# Substitutions in a nanobody designed against Neisseria RodA

The target is the rod shape-determining protein RodA from Neisseria.

Target sequence: MLIEENTATAATAITAYHQGVIEAGGEMWTQPIVLKSDTITLMADKKPLELHTGDFFQTASDEVLPEVIIVGTGAKQEFIHPKIIAEAASRGVGLECMNTASACRTLVLLQGEGRSVWAWLWP

Starting nanobody (VHH), numbered sequentially: EVQLVESGGGLVQPGRSLTLSCAASGFTVSTYLMGWYRQAPGKQRELVAAIFGDMTSYADSVKGRFTISRDNAKNSIYLQMNSLRPEDTALYYCAAWKLLYVVTTYWGQGTQVTVSS

In silico complex, binder last:
Amino acid sequence: MLIEENTATAATAITAYHQGVIEAGGEMWTQPIVLKSDTITLMADKKPLELHTGDFFQTASDEVLPEVIIVGTGAKQEFIHPKIIAEAASRGVGLECMNTASACRTLVLLQGEGRSVWAWLWP
Amino acid sequence: EVQLVESGGGLVQPGRSLTLSCAASGFTVSTYLMGWYRQAPGKQRELVAAIFGDMTSYADSVKGRFTISRDNAKNSIYLQMNSLRPEDTALYYCAAWKLLYVVTTYWGQGTQVTVSS
């Protein structure tokens, strides 16, 4: 029996990844993107080490926070500042950084488990 | 059982230095995100420094004066505090985070640092 994966999450579903190209939400993305809940948006032109905690968490937001944030840094794993990860943890949010191929696989897995997950992805 | 035990706090004069230690048991410090927080009377707890792998980060108020480090052989982290100021007076806490898609935070009991003439 074939079970259709991701039909309930099609708005932000990742369907493929090639180096430099993320296929998500029925579109092909060659620029960095942010996947939150039901939306995909373009990310500001920043490198991973240029990120700050405010890039992930807005001060005046009533937004329900996810269980996990996945950061895919492109072809190779790059790093973000440890204080960002600690500050996410103090909000109850696990923030995991990895290369984008791994990030896409992890995101699909967690979404399939029904987990609340956000993603910041560099193609 | 995970435990974090801080030591090295005390009373020091402004401009002096102090080293805090945090001995960990029940896990390997090199595989965890580790950090130091502080809480001054009447204020919220704030992150001072964090270390993960070879990466370190600092609060702006301590950058250039404080250094976080890790000694894997002693399963410990340290906070070297130089050029201490009265506003550094606080209860300092060691923290560790397990980040396997579910956040678990471990705290020490804290060690008091008082910077006064």
């Amino acid at each position: 029996m074939l079970i259709e994966e991701n039909t309930a999450t099609a708005a932000t579903a990742i369907t493929a990844y090639h180096q430099g190209v993320i296929e998500a939400g029925g579109e092909m993305w060659t620029q960095p993107i942010v996947l939150k809940s039901d939306t995909i948006t373009l990310m500001a032109d920043k490198k991973p080490l240029e990120l700050h905690t405010g890039d992930f968490f807005q001060t005046a937001s009533d937004e329900v926070l996810p269980e996990v944030i996945i950061v895919g840094t492109g072809a190779k794993q790059e790093f973000i500042h440890p204080k960002i990860i600690a500050e996410a943890a103090s909000r109850g949010v696990g923030l995991e950084c990895m290369n984008t191929a791994s990030a896409c696989r992890t995101l699909v897995l967690l979404q399939g488990e029904g987990r609340s997950v956000w993603a910041w992805l560099w193609p | 059982e995970v435990q974090l035990v801080e030591s090295g706090g005390g009373l020091v004069q402004p401009g002096r230095s102090l080293t805090l230690s945090c001995a960990a048991s029940g896990f390997t410090v090199s595989t965890y995100l580790m950090g130091w927080y502080r809480q001054a009377p009447g204020k919220q707890r704030e992150l001072v420094a964090a270390i993960f792998g070879d990466m370190t980060s600092y609060a702006d108020s301590v950058k250039g004066r404080f250094t976080i480090s890790r000694d894997n052989a002693k399963n410990s982290i340290y906070l070297q505090m130089n050029s201490l100021r009265p506003e550094d007076t606080a209860l300092y806490y060691c923290a560790a985070w397990k980040l396997l898609y579910v956040v678990t935070t471990y705290w020490g009991q804290g060690t008091q640092v008082t910077v006064s003439s």

All structures and effects are computed rather than measured, with each effect drawn from a comparison of predicted interfaces.

## Step 1: S57->A

The substitution S57->A, in the binder's CDR2, is predicted to weaken binding. Serine rests against target K83 and forms a hydrogen bond with its backbone. Alanine lacks the hydroxyl for that bond, which probably accounts for the loss, although the variant cannot be placed reliably on the target. The starting design remains the parent sequence.

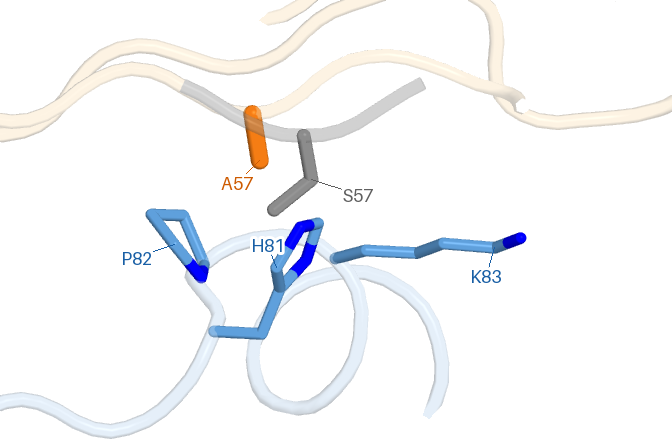
S57->A near target H81, P82 and K83, with the old side chain in gray, the new one in orange and target residues in blue. Dashes in these pictures mark polar contacts in a single prediction; some don't hold up in repeat predictions, and the text doesn't count them.

## Step 2: V102->G

With V102->G in CDR3, predicted affinity increases sharply. Valine only grazes target R115, whereas glycine lies lightly against target E67, V68, G94 and E96. Binder F52, L99 and Y101 gain contacts with target I85, E96 and I70, respectively, while binder Y58 loses its backbone hydrogen bond to target K83. Removing the side chain may let the loop settle closer to the target's strands. This variant becomes the parent sequence.

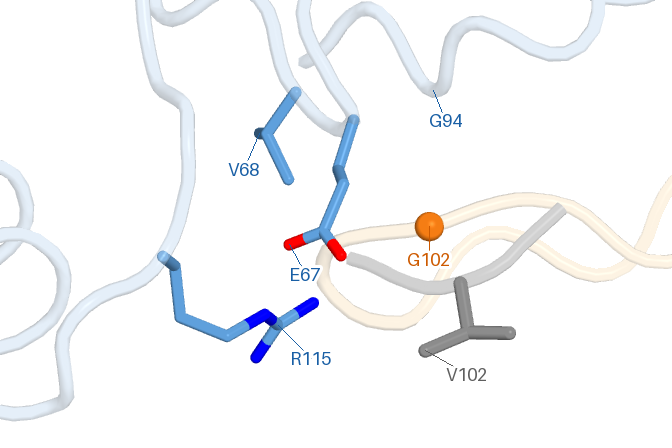
V102->G with target E67, V68, G94 and R115.

## Step 3: Y101->K

Y101->K in CDR3 ranks far worse than the parent sequence and is dropped. The tyrosine sits against target I70, E96, T106 and L110, and its backbone hydrogen-bonds to target E96 and R115. The lysine variant has no dependable pose. A flexible, charged chain is probably a poor replacement for a ring on this partly hydrophobic patch.

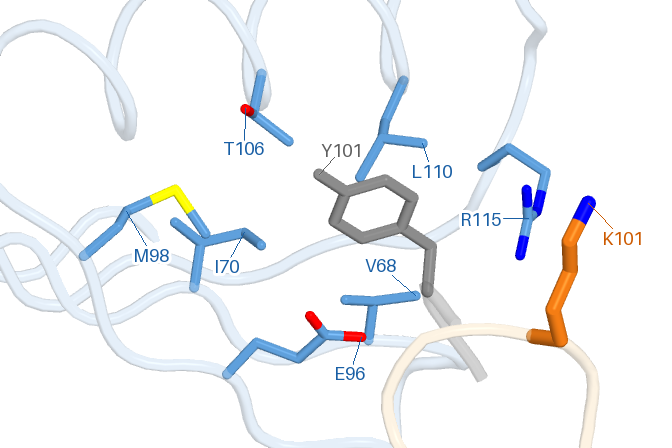
Y101->K laid onto the parent's pose, with target I70, E96, T106, L110 and R115.

## Step 4: L99->M

The CDR3 variant L99->M is predicted to bind worse, so leucine stays. Both side chains touch target I85 and E96, but with methionine, binder F52 loses target I85 and binder Y101 loses target I70. The branched, less flexible leucine may hold the surrounding interface in place more effectively.

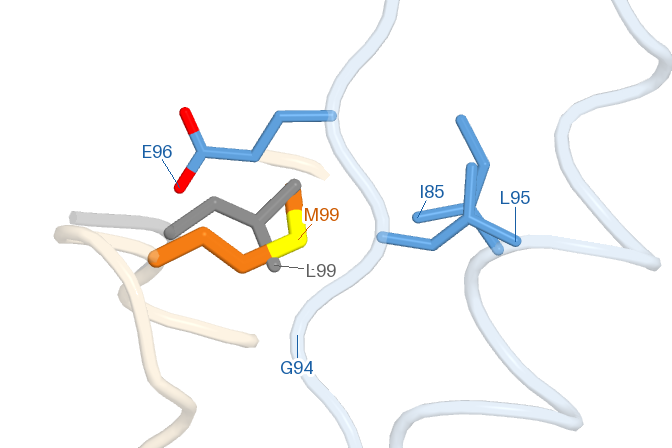
L99->M beside target I85, G94, L95 and E96.

## Step 5: T56->S

Predicted affinity is essentially unchanged by T56->S in CDR2, and the parent sequence stands. Either residue only brushes target P82, so the threonine methyl group seems to matter little. Contacts from binder F52 to target I85 and from binder S57 to target P82 disappear at no evident cost.

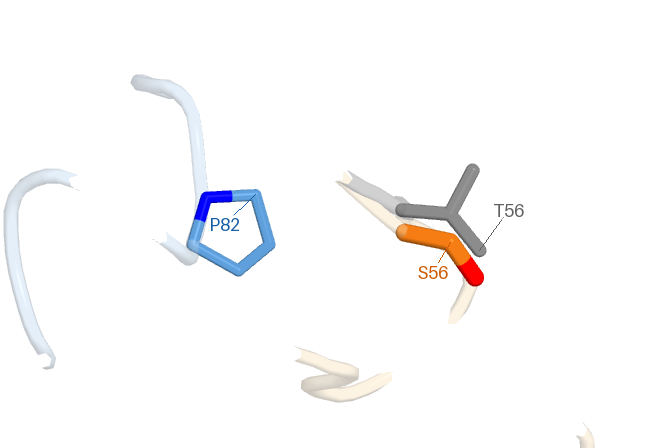
T56->S next to target P82.

## Step 6: S57->T

S57->T is predicted to weaken binding greatly and is not kept. In the parent sequence, this CDR2 serine fits against target P82 and K83 and hydrogen-bonds to the K83 backbone. Threonine retains a hydroxyl, yet no reliable complex emerges. Its extra methyl group may crowd the start of the target helix or turn the hydroxyl away.

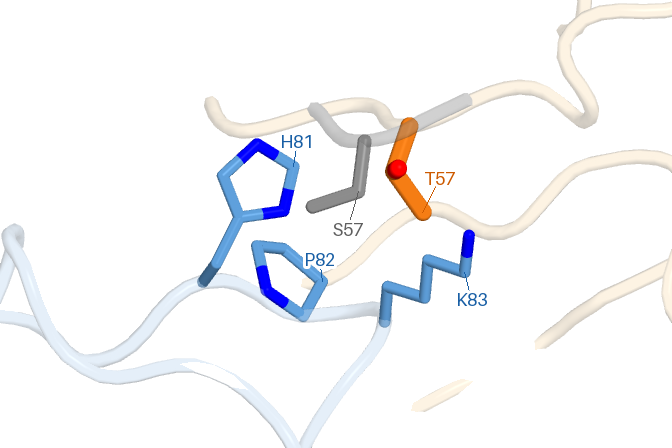
S57->T with target H81, P82 and K83.

## Step 7: G102->Q

Predicted affinity decreases steeply with G102->Q, and glycine is retained. The light CDR3 contacts with target E67, V68, G94 and E96 give way to a glancing one with target R115, as seen with valine. Binder F52 and L99 both lose target I85, and binder S57 loses target P82. Since a polar and a nonpolar side chain both trail glycine, the loop probably needs its small size or backbone freedom.

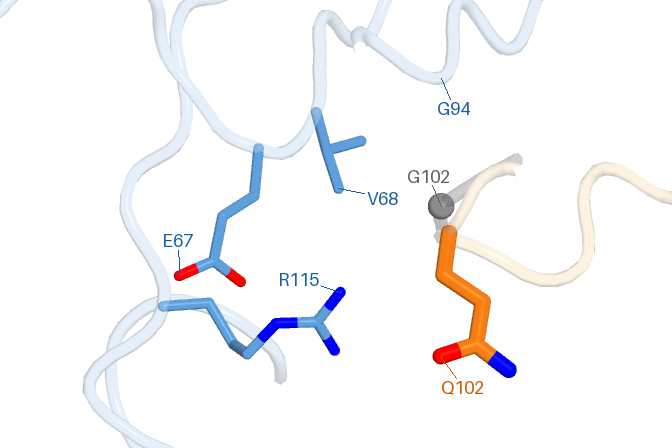
G102->Q among target E67, V68, G94 and R115.

## Step 8: T105->I

T105->I, toward the end of CDR3, ranks much worse and is set aside. Threonine makes only marginal contact with target A89, and the placement of the isoleucine variant is uncertain. So faint a contact does not explain so large a loss; an effect on loop shape is possible.

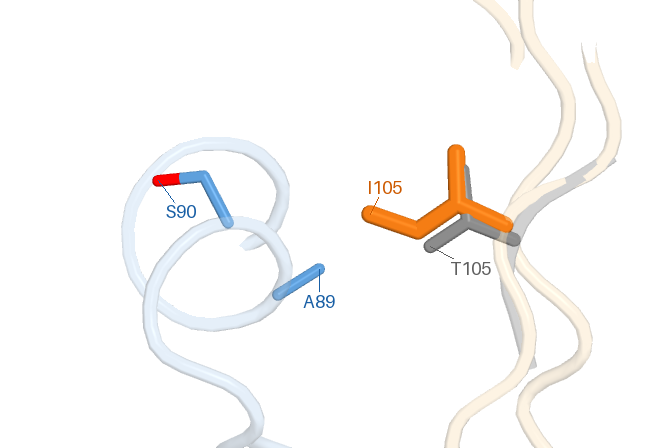
T105->I superimposed on the parent's pose, near target A89 and S90.

## Step 9: S57->L

With S57->L, the nanobody is predicted to bind far worse, and serine stays. Leucine's side chain cannot replace the hydrogen bond to the backbone of target K83, and the variant finds no convincing pose. A bulky hydrocarbon likely fits badly where serine nestles against target P82 and K83.

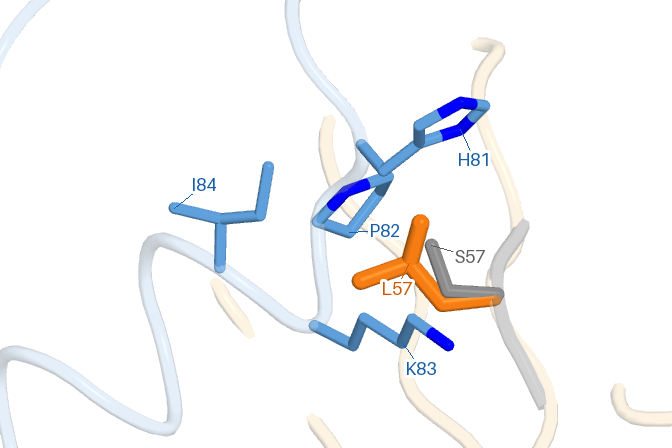
S57->L laid onto the parent's pose, with target H81, P82, K83 and I84.

## Step 10: L100->G

The CDR3 substitution L100->G ranks worse and is not carried forward. The hydrogen bond to target E96 survives, since it comes from the binder's backbone. Binder L47 gains target E87 and binder Y58 regains its bond to target K83, but binder S57 loses target P82 and binder L99 loses target E96. These mixed changes give no clear cause, though another glycine may make the loop too flexible.

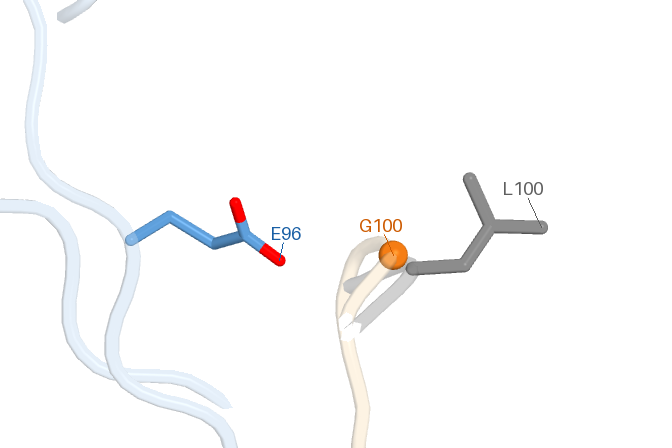
L100->G beside target E96.

## Step 11: L33->V

L33->V in CDR1 is predicted to strengthen binding. Leucine touches target P82, I85 and A86, while the shorter valine reaches only I85. Elsewhere, binder L47 picks up target E87 and binder M55 picks up target H81, although binder F52 loses target I85. Less bulk here may let the target helix sit more comfortably against neighbouring binder residues. The variant is the new parent sequence, carrying L33->V + V102->G.

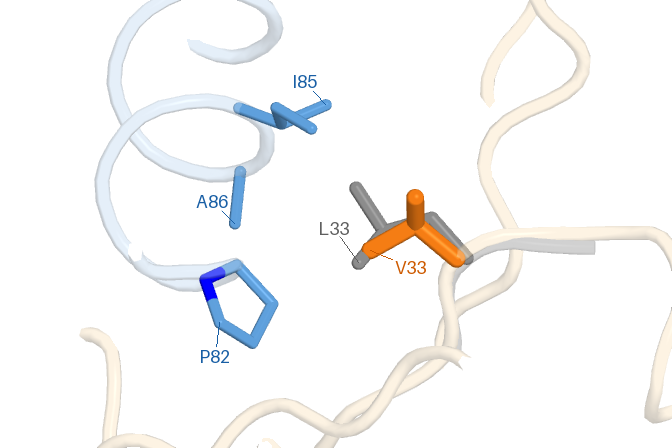
L33->V facing target P82, I85 and A86.

## Step 12: D54->G

D54->G in CDR2 ranks about level with the parent sequence and is not adopted. Neither residue has a persistent contact with the target, which is consistent with the charge and side chain being dispensable here.

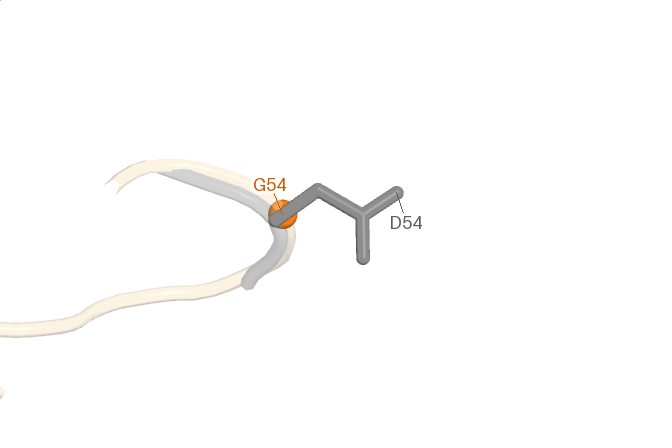
D54->G, with no target residue close enough to be drawn.

## Step 13: S57->D

S57->D leaves predicted affinity about the same, so the parent sequence keeps serine. Aspartate preserves both the contact with target K83 and the hydrogen bond to its backbone. It also meets target H81 and P82 and hydrogen-bonds to H81, while binder M55 gains target I80.

Serine and aspartate are both good partners for exposed backbone NH groups at the start of a helix, which may be why either suits this site. The cost of partly burying a charge could offset the added contacts.

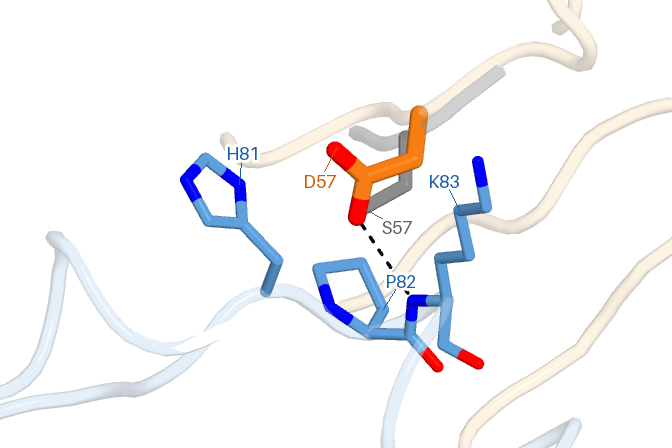
S57->D alongside target H81, P82 and K83.

## Step 14: A50->L

A large decrease in predicted affinity follows A50->L in CDR2, and alanine is kept. Alanine lies against target P82, but with leucine the pose shifts and this position meets target A86, E87 and S90. Binder V33 trades target I85 for A86 and A89, binder F52 gains target I85, and binder L47 loses target K83 and A86. The larger side chain appears not to fit against the proline, displacing the binder along the helix.

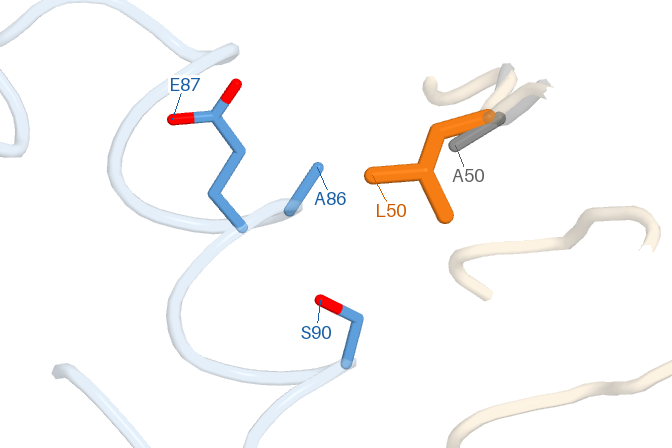
A50->L with the old binder laid onto the new pose, near target A86, E87 and S90.

## Step 15: Y58->I

The CDR2 variant Y58->I is predicted to bind about as well as the parent sequence, which stays unchanged. Tyrosine only skims target K83, and isoleucine has no lasting contact. The hydrogen bond seen here in some other variants uses the binder's backbone, so the ring probably contributes little.

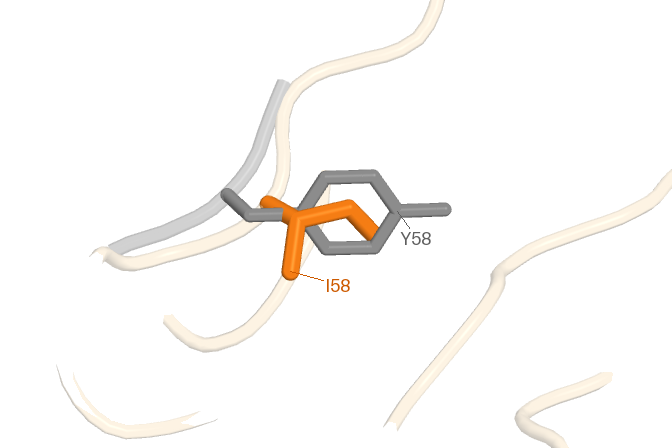
Y58->I, with no target residue near enough to show.

## Step 16: S57->K

S57->K ranks far worse and is discarded. Serine's contact and hydrogen bond with target K83 give way to a complex too uncertain to interpret. Lysine is probably too long for the site, its side chain cannot accept a hydrogen bond, and its positive charge may be repelled by target K83.

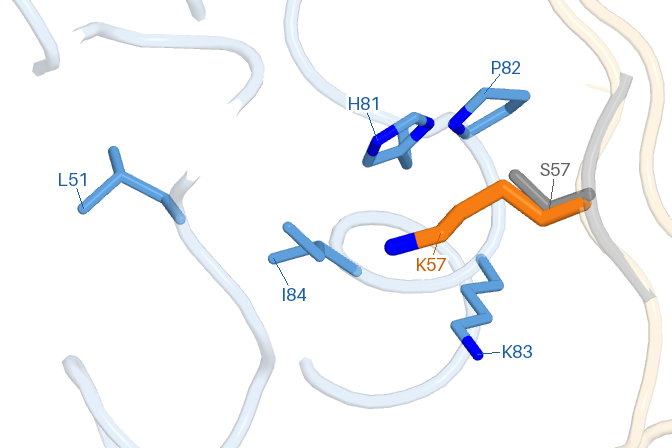
S57->K overlaid on the parent's pose, with target L51, H81, P82, K83 and I84.

## Step 17: A50->W

A50->W is predicted to weaken binding severely, leaving the parent sequence as it is. A large indole replaces the methyl group that touches target P82, and no trustworthy pose results. Together with the leucine variant, this suggests that there is room only for a small side chain.

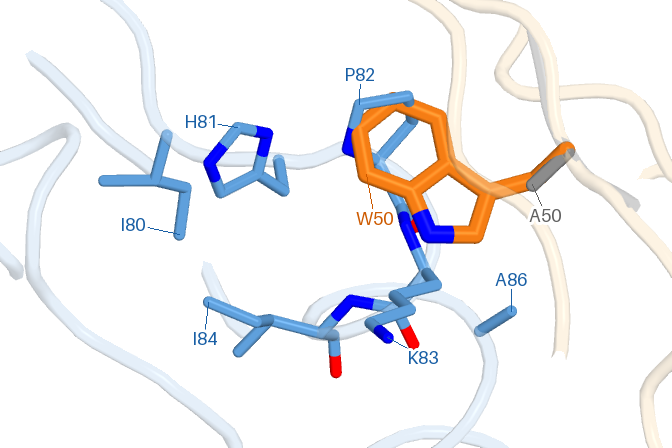
A50->W laid onto the parent's pose, with target I80 through I84 and A86.

## Step 18: L99->G

With L99->G, predicted affinity decreases greatly, and leucine is retained. This CDR3 side chain spans target I85 in the helix and target G94 and E96 in the strand. Glycine has nothing to fill that space, and the variant's position on the target is unresolved. The smaller loss with methionine suggests that hydrophobic bulk matters most and that leucine's shape adds to it.

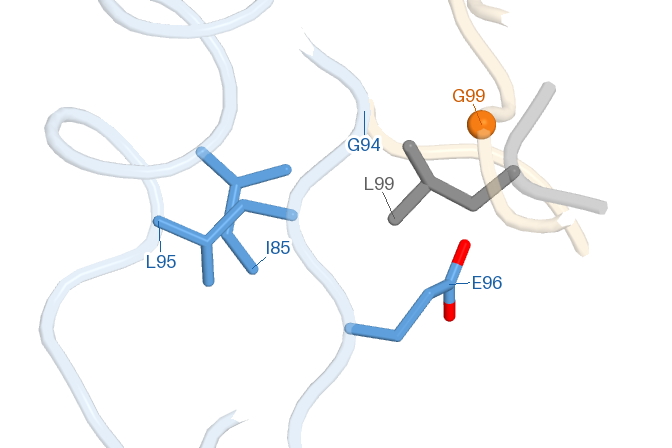
L99->G with target I85, G94, L95 and E96.

## Step 19: W97->I

The CDR3 variant W97->I is predicted to bind better and becomes the parent sequence. Isoleucine touches target A86 and A89 just as tryptophan does, so the contacts alone do not explain the gain. A compact aliphatic side chain may fit these small helix residues more easily than a broad ring.

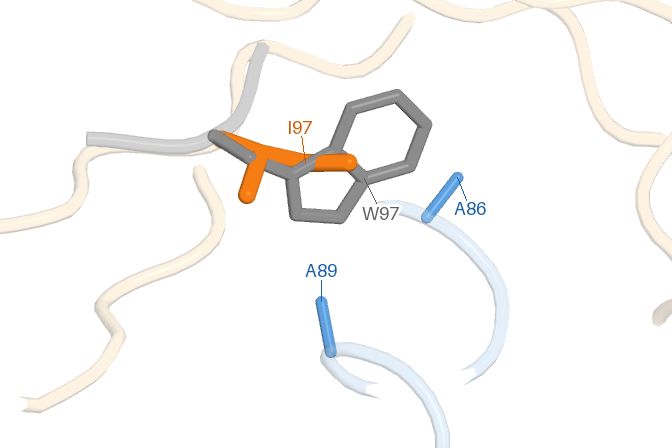
W97->I against target A86 and A89.

## The resulting design

The best design of the series carries L33->V + W97->I + V102->G. It ranks far better than the start, and its interface is predicted with confidence.

Final sequence: EVQLVESGGGLVQPGRSLTLSCAASGFTVSTYVMGWYRQAPGKQRELVAAIFGDMTSYADSVKGRFTISRDNAKNSIYLQMNSLRPEDTALYYCAAIKLLYGVTTYWGQGTQVTVSS

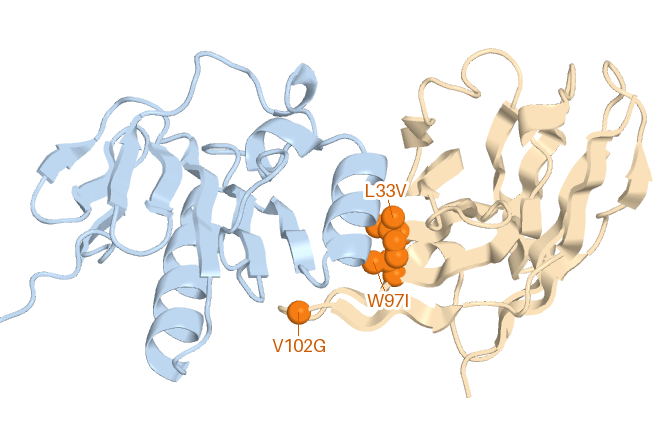
The whole final complex, with the target in pale blue, the binder in pale orange and the side chains that differ from the start as orange spheres.

## What this target wants from a binder

Along the target helix that begins at P82, the predictions favor compact nonpolar side chains: binder A50 on target P82, V33 on target I85, and I97 on target A86 and A89. The binder's framework adds L47 against target K83, A86 and E87, and a hydrogen bond from Y37 to the backbone of target A86, though neither position is varied. At binder position 57, the preference is for serine or aspartate, short polar residues that bond to the backbone of target K83.

On the neighbouring strands, the predictions favor a CDR3 whose backbone hydrogen-bonds to target E96 through L100 and Y101, and to target R115 through Y101. Within that loop, leucine suits position 99, tyrosine at 101 covers target T106 and L110, and glycine ranks best at 102. Binder V103 lies over target A89 and G92 through G94.

The predictions disfavor bulk at binder positions 50 and 102, and alanine, threonine, leucine or lysine at 57. They also count against methionine or glycine at 99, glycine at 100, lysine at 101 and isoleucine at 105. Binder positions 54, 56 and 58 tolerate the substitutions tried, with no predicted gain.